Editing a nanobody against spore coat polysaccharide biosynthesis protein F

The target is spore coat polysaccharide biosynthesis protein F from Brachyspira.

Target sequence: MKKIVIILASRLGSTRLPQKALKPMANCDSMLELIIKRLRSSKRANDVIVATEEKSYEAFKNIFDKLKCSYFVGSEEDVLNRYRKAAEEFNADIVVRATGDNPLVSVKALDMIIDYHIEKNADLSHYDLLPYGSGVEVINYEALKIADDNSKDAFEHEHITQYHYRNPDKFKIENPEVKEEFAMPELRTTVDTIEDYNNVCKIFEKYNNDIYVDVDTIISDIRNGR

Starting nanobody: QVQLVESGGGLVQAGGSLRLSCAASGATFSTYAMTWFRQAPGKEREFVAAVSKSGKYTTYLPSVKGRFTISRDNAKNTVYLQMSSLKPEDTAVYYCGGYPPSSYRDPRFYAYWGQGTQVTVSS

Predicted complex (target, then binder):
Amino acid sequence: MKKIVIILASRLGSTRLPQKALKPMANCDSMLELIIKRLRSSKRANDVIVATEEKSYEAFKNIFDKLKCSYFVGSEEDVLNRYRKAAEEFNADIVVRATGDNPLVSVKALDMIIDYHIEKNADLSHYDLLPYGSGVEVINYEALKIADDNSKDAFEHEHITQYHYRNPDKFKIENPEVKEEFAMPELRTTVDTIEDYNNVCKIFEKYNNDIYVDVDTIISDIRNGR
Amino acid sequence: QVQLVESGGGLVQAGGSLRLSCAASGATFSTYAMTWFRQAPGKEREFVAAVSKSGKYTTYLPSVKGRFTISRDNAKNTVYLQMSSLKPEDTAVYYCGGYPPSSYRDPRFYAYWGQGTQVTVSS
Repeated sequence: MKKIVIILASRLGSTRLPQKALKPMANCDSMLELIIKRLRSSKRANDVIVATEEKSYEAFKNIFDKLKCSYFVGSEEDVLNRYRKAAEEFNADIVVRATGDNPLVSVKALDMIIDYHIEKNADLSHYDLLPYGSGVEVINYEALKIADDNSKDAFEHEHITQYHYRNPDKFKIENPEVKEEFAMPELRTTVDTIEDYNNVCKIFEKYNNDIYVDVDTIISDIRNGR
Repeated sequence: QVQLVESGGGLVQAGGSLRLSCAASGATFSTYAMTWFRQAPGKEREFVAAVSKSGKYTTYLPSVKGRFTISRDNAKNTVYLQMSSLKPEDTAVYYCGGYPPSSYRDPRFYAYWGQGTQVTVSS
């Protein structure tokens, strides 16, 4: 049985919105808490862990204790290595890459792309043109290890799947189109600025701060003038 | 290795139209979404439009929505940007981007770029 681990990359540093991971959102004391709880609702993943670096760990440790959330502290700059080492420590066969600026990550789409990845025996999978900020990448541990071992490019080490996209003859990369109920690429769900933060908070408020509301529900309501 | 060649740029008066093309070679074109970006002098590269691998789904920079249409022809490994009602602020070098990362609006995460094609809109 393959072990599937969601690895959430989160760090305290942010140029456009300082300390955004710690900002309250919906009924959670922090966006980081909200994202962890959301990801834990996956019906396919075996574990959710947070990969971070030393300074951020100090800021996040009380959240990890509160949620009993596993974590990995690794390189600040070498994100590829941090993901690869985290995957090894938690014995992941399949890694789901999630990022700490995506409070509306679609867990339904995440579960569907995991199923697709396994069915296709892919090395790397993600959905095409989901709402910006709602998607994940699914990658085999072995593909992650190969990239970490063989890449000599700082950009590839900073952006963990670039090695794979630059070597498509070496990896089976799958990017299926998302189902119509998830297909609204113009809907922005990521948080980079204070404006983004406020907009996402308003989305959650519309749904009575239900942190588990998924983008298919949001898209349906938009399409129907609700 | 993927190579992207943009063409179809030129000088056009405000209100005019141009059709840009991006020919792709190398890896299977039909397995990836494609994007257009642009870069005005002294500005950062900005997202313009994206089209899904089947051509069914598109999204646009708000300032070009309704004026620009992205499309693709998978048999010819080509993506297009039909531009109409052009304005001087559309003046830029236009680039197609290959292989859609999860952050498809962020130019930093794209593996492959073409040389670009210059679009100049005069008033």

Every structure and binding change here is predicted by a model, not measured.

The first variant makes the edit Y99L in the starting nanobody, our initial reference, where Y99 of CDR3 rests against the target's helical Y165. The prediction for Y99L reads as a probable gain in affinity. L99 only grazes target Y165 and P168, but CDR1 engages differently: binder T31 loses its hydrogen bond to target N175, binder Y32 settles against that residue, and binder A33 gains a backbone hydrogen bond to target D128 and contact with L129. The smaller side chain may let the loops seat better. This variant becomes the reference.

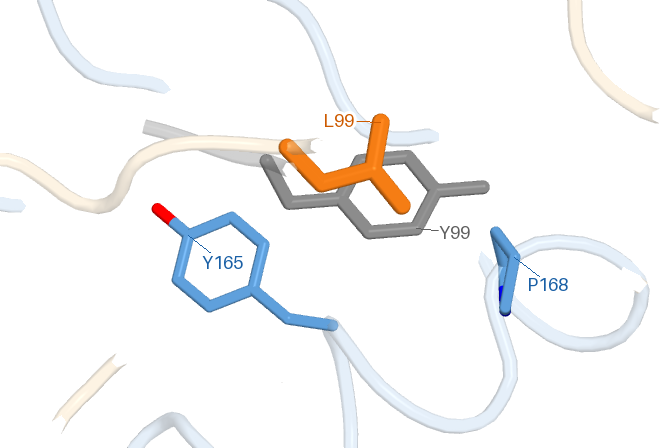
Y99L is shown with the old side chain gray, the new one orange, and target Y165 and P168 blue. These views use one predicted model apiece and draw its polar contacts as dashes; some don't hold up in repeat predictions, and the text doesn't count them.

A33I enlarges the CDR1 alanine that lies against target D128 and L129. One would expect this variant to bind more weakly than the reference. I33 still touches D128 but loses the backbone hydrogen bond and the L129 contact, suggesting that its branched bulk holds the loop away. A33 stays.

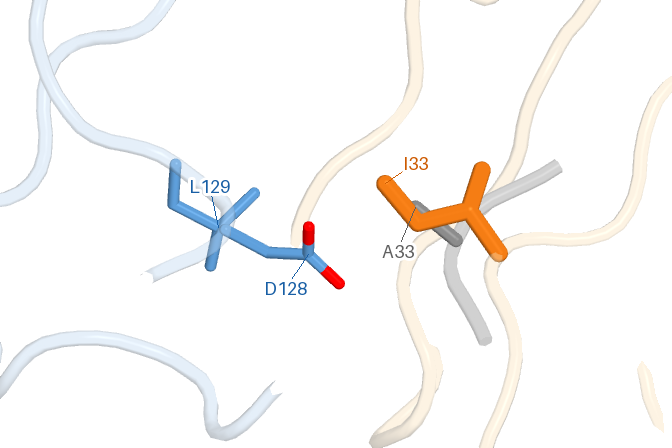
A33I is shown beside target D128 and L129.

Y32F removes the hydroxyl from a CDR1 ring that leans on target N175. The edit makes predicted binding essentially no different. F32 keeps that contact, so the hydroxyl seems dispensable. The reference is unchanged.

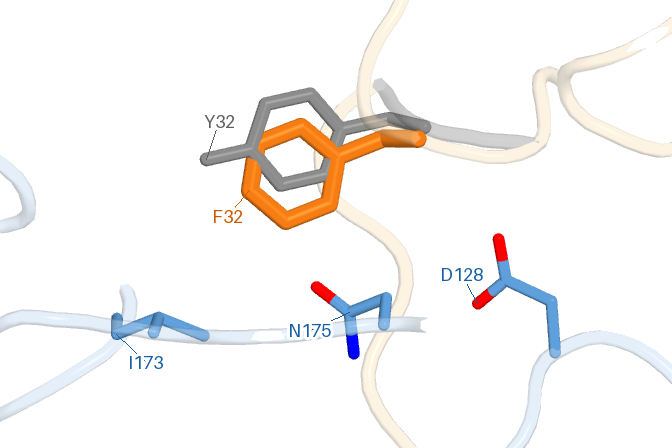
Y32F is shown with target D128, I173 and N175.

R108E reverses the charge of a CDR3 residue lying against target F155. By the model's reckoning, this variant is a weaker binder than the reference. E108 sits near target E158, while binder A33 and K53 lose contact with target L129 and E177, respectively. Repulsion between the two carboxylates in this pose is a plausible cause. The edit is dropped.

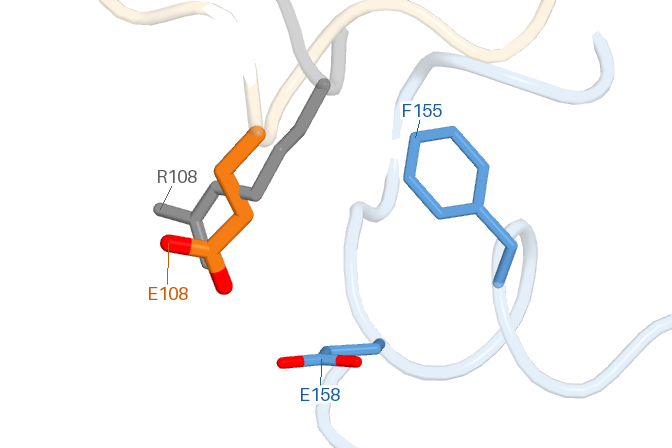
R108E is shown near target F155 and E158.

V51I+R108G+F109L changes a CDR2 valine that skims target L129, the arginine on target F155, and a CDR3 phenylalanine that contacts target H159 and makes a backbone hydrogen bond to Q162. The computed bottom line is binding about unaffected. I51 remains marginal, G108 hardly reaches F155, and L109 keeps both of the phenylalanine's interactions. Neither large CDR3 side chain appears essential, although the edits could offset one another. None is kept.

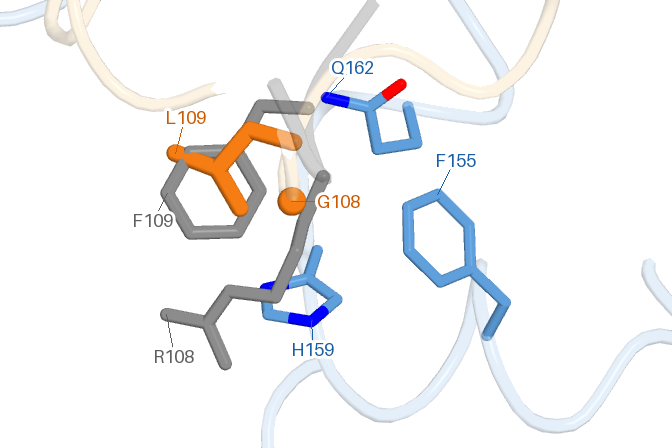
F109L and R108G are shown with target F155, H159 and Q162.

S52Q lengthens a CDR2 serine that touches target L129 and hydrogen-bonds to E177. The prediction here reads as a large loss in affinity. Q52 still touches both but hydrogen-bonds to the backbone of target D128 instead, and binder Y57 loses contact with E177. Serine's short reach probably suits a bond that glutamine overshoots. S52 stays.

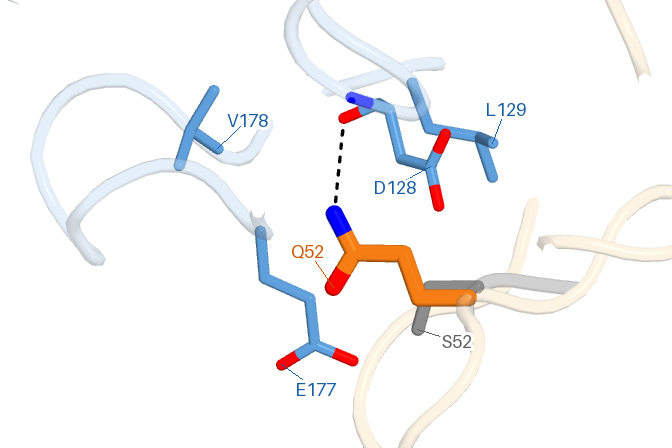
S52Q is shown among target D128, L129, E177 and V178.

S102L replaces a CDR3 serine that sits against the target's strand residues H126 and E137. One would expect this variant to bind more tightly than the reference. L102 keeps both contacts and extends to target G135 and V136, while binder L99 and F109 pick up target P168 and F155, respectively. Leucine likely fills space that serine leaves empty, outweighing two hydrogen bonds lost elsewhere. The reference now carries Y99L+S102L.

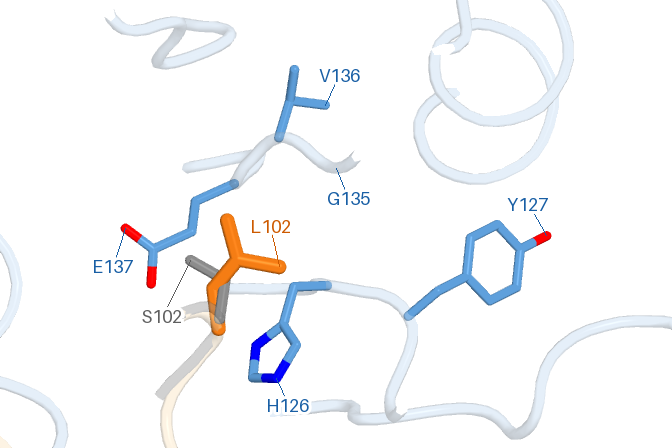
S102L is shown with target H126, Y127, G135, V136 and E137.

R108E is tried on this new reference, where the arginine again rests on target F155. This time the edit leaves modelled binding about the same. E108 keeps the F155 contact, with no close approach to target E158 evident. The cost of this charge reversal apparently depends on how the surrounding loop sits. R108 is retained.

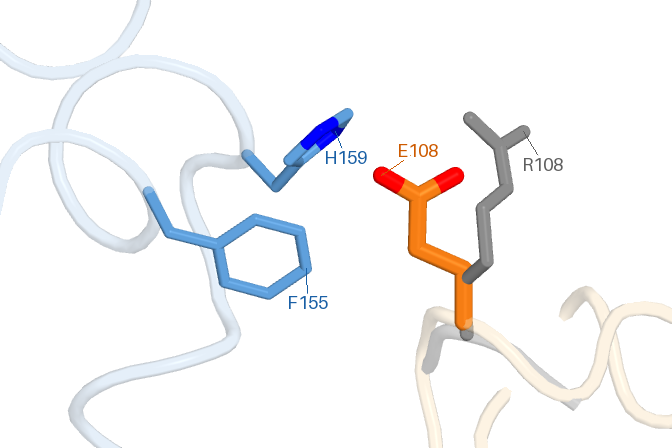
R108E is shown beside target F155 and H159.

L102T+D106V+A111W alters three CDR3 residues: the leucine spanning target H126 and G135 to E137, an aspartate that brushes target Y132, and an alanine against target R166. By the model's reckoning, this is a far weaker binder. The nanobody cannot be placed reliably, so there are no contacts to explain the result. Lost leucine packing or crowding by tryptophan could contribute, but no edit is isolated. All three are discarded.

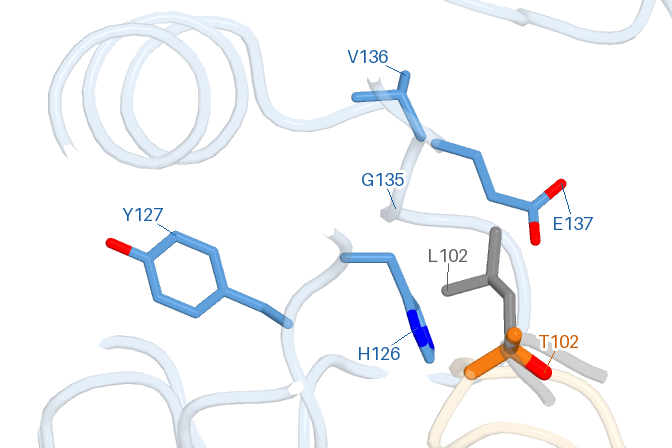
L102T is shown with target H126, Y127, G135, V136 and E137.

P101W swaps a CDR3 proline that contacts target Y165 for tryptophan. The predicted bottom line is much poorer binding. In an altered pose, W101 makes backbone hydrogen bonds to target H126 and D128 and lies against D128, L129 and P185. Meanwhile binder S52 loses its hold on target E177, and binder A33 its packing against D128. The large ring, or the loss of proline's rigidity, seems to disrupt contacts worth more than those it adds. P101 stays.

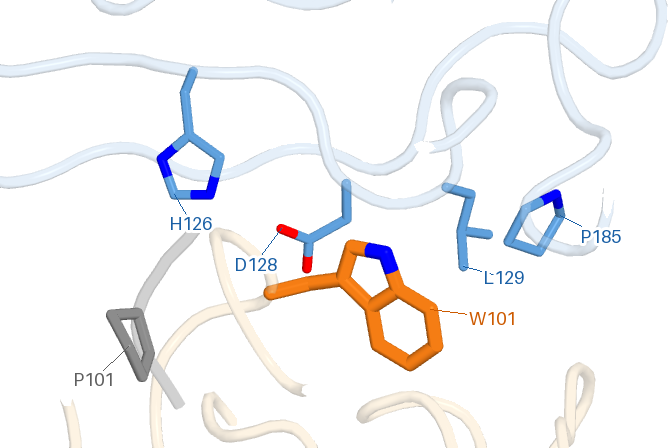
P101W is shown with target H126, D128, L129 and P185, with the old binder laid onto the new pose.

T31G+Y32F+K53F changes two CDR1 residues that now only graze target N175, the tyrosine also skimming D128, and a CDR2 lysine lying along target P176 and E177. The model's read is a probable gain in affinity. G31 stays peripheral, F32 nestles against target I173 and N175, and F53 makes a backbone hydrogen bond to E177. Binder A33 and A50 both gain contact with target L129, suggesting that the loops seat more closely. Y32F alone made little difference earlier, and no single edit can take the credit here. All three join the reference.

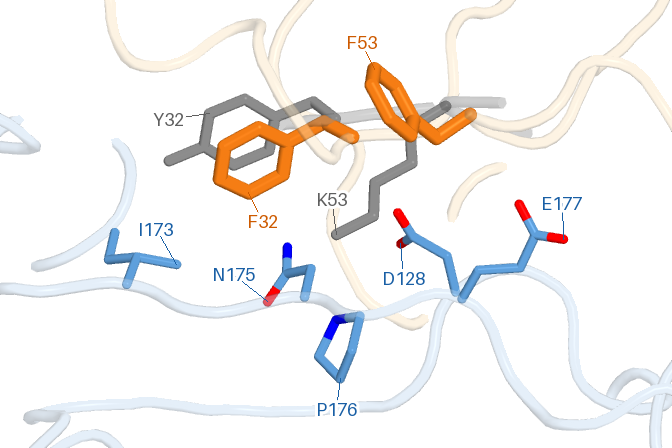
K53F and Y32F are shown with target D128, I173, N175, P176 and E177.

F32L+Y57R+L102V replaces the ring on target I173 and N175, a CDR2 tyrosine against target E177, E180 and A183, and the leucine on the target's H126 patch. One would expect this variant to bind more weakly than the reference. L32 loses I173, and V102 loses target V136. R57 forms a salt bridge with E180, but binder K56 loses its own bridge to that residue, and R57 comes near the target's positive R223. Thinner packing and charge repulsion may both contribute. The reference stands.

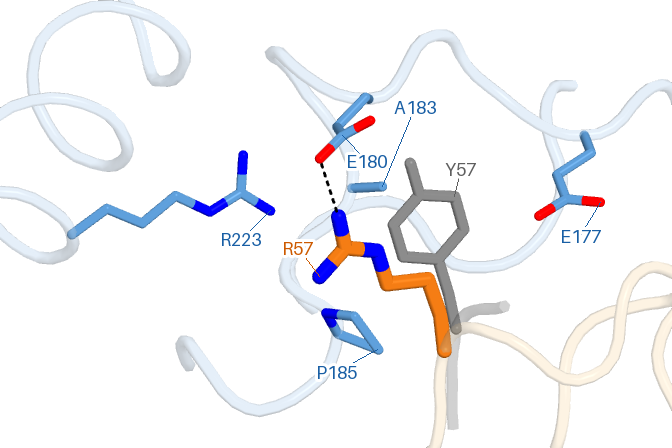
Y57R is shown among target E177, E180, A183, P185 and R223.

S52D+Y57H+L102T changes the serine hydrogen-bonded to target E177, the tyrosine over target E177, E180 and A183, and the leucine reaching target V136. These edits make predicted binding far weaker. No trustworthy pose emerges, so contacts cannot say why. Aspartate beside E177 could be repelled, and both variants containing L102T fare badly, though neither tests it alone. Nothing is carried forward.

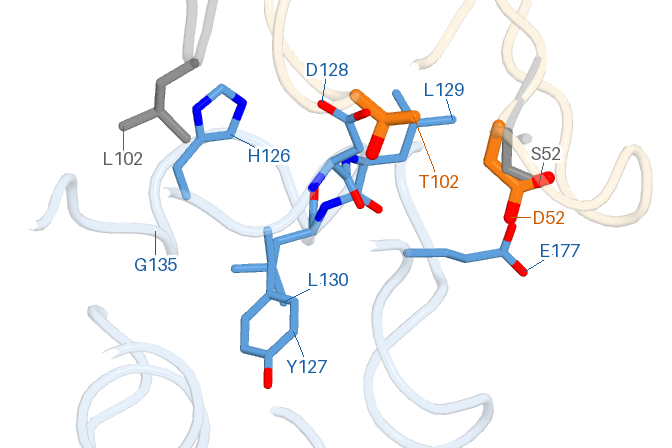
L102T and S52D are shown near target H126, D128, L129, G135 and E177, with the variant laid onto the earlier design's pose.

L99R+L102S+R105D replaces the CDR3 leucine against target Y165 and P168, the leucine over target H126 and G135 to E137, and an arginine on target Y132. By the model's reckoning, this variant is a far weaker binder. R99 touches target Y165 and I173 and hydrogen-bonds to N175, but S102 scarcely reaches the target and D105 has no consistent partner. Binder A33 also loses its hold on target D128 and L129. Poorer CDR3 packing may unseat CDR1 as well, though the edits cannot be separated. They are dropped.

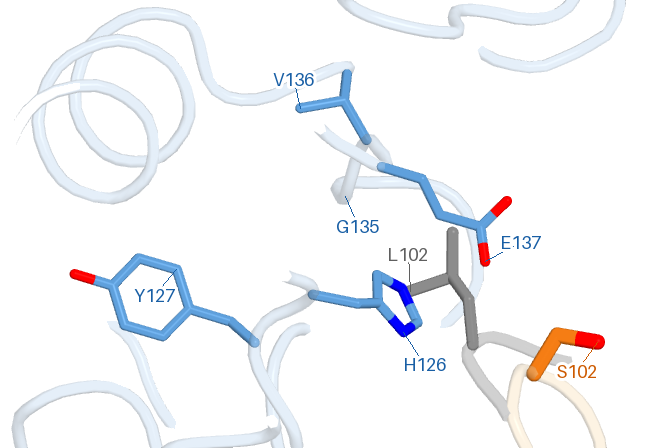
L102S is shown with target H126, Y127, G135, V136 and E137.

The best design overall carries T31G+Y32F+K53F+Y99L+S102L. It has a confidently modelled interface and is predicted to bind far better than the start.

Final nanobody: QVQLVESGGGLVQAGGSLRLSCAASGATFSGFAMTWFRQAPGKEREFVAAVSFSGKYTTYLPSVKGRFTISRDNAKNTVYLQMSSLKPEDTAVYYCGGLPPLSYRDPRFYAYWGQGTQVTVSS

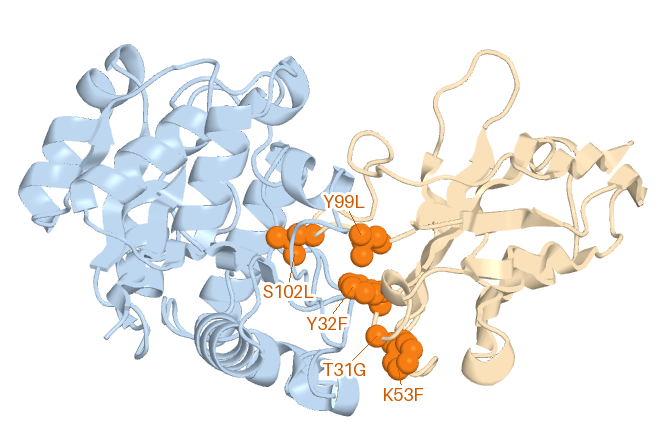
The final complex is shown with the target pale blue, the binder pale orange, and side chains that differ from the start as orange spheres.

Against this target, the predictions favor medium-sized hydrophobic side chains at two CDR3 positions, each supported by a single edit: leucine at 99 beside target Y165 and P168, and leucine at 102 across target H126 and G135 to E137. They also favor keeping compact residues where the fit seems close: binder A33 on target D128 and L129, binder S52 bonded to target E177, and binder P101 on target Y165. Aromatic rings at binder 32, against target I173 and N175, and at binder 57, across target E177, E180 and A183, appear useful too, though that evidence comes from combined edits. Binder positions 108 and 109 seem more tolerant.

The predictions argue against added bulk at binder 33, 52 and 101, even when it brings new contacts. More tentatively, they disfavor smaller or polar residues at binder 102 and charges that end up beside like charges on the target, such as E158, E177 or R223.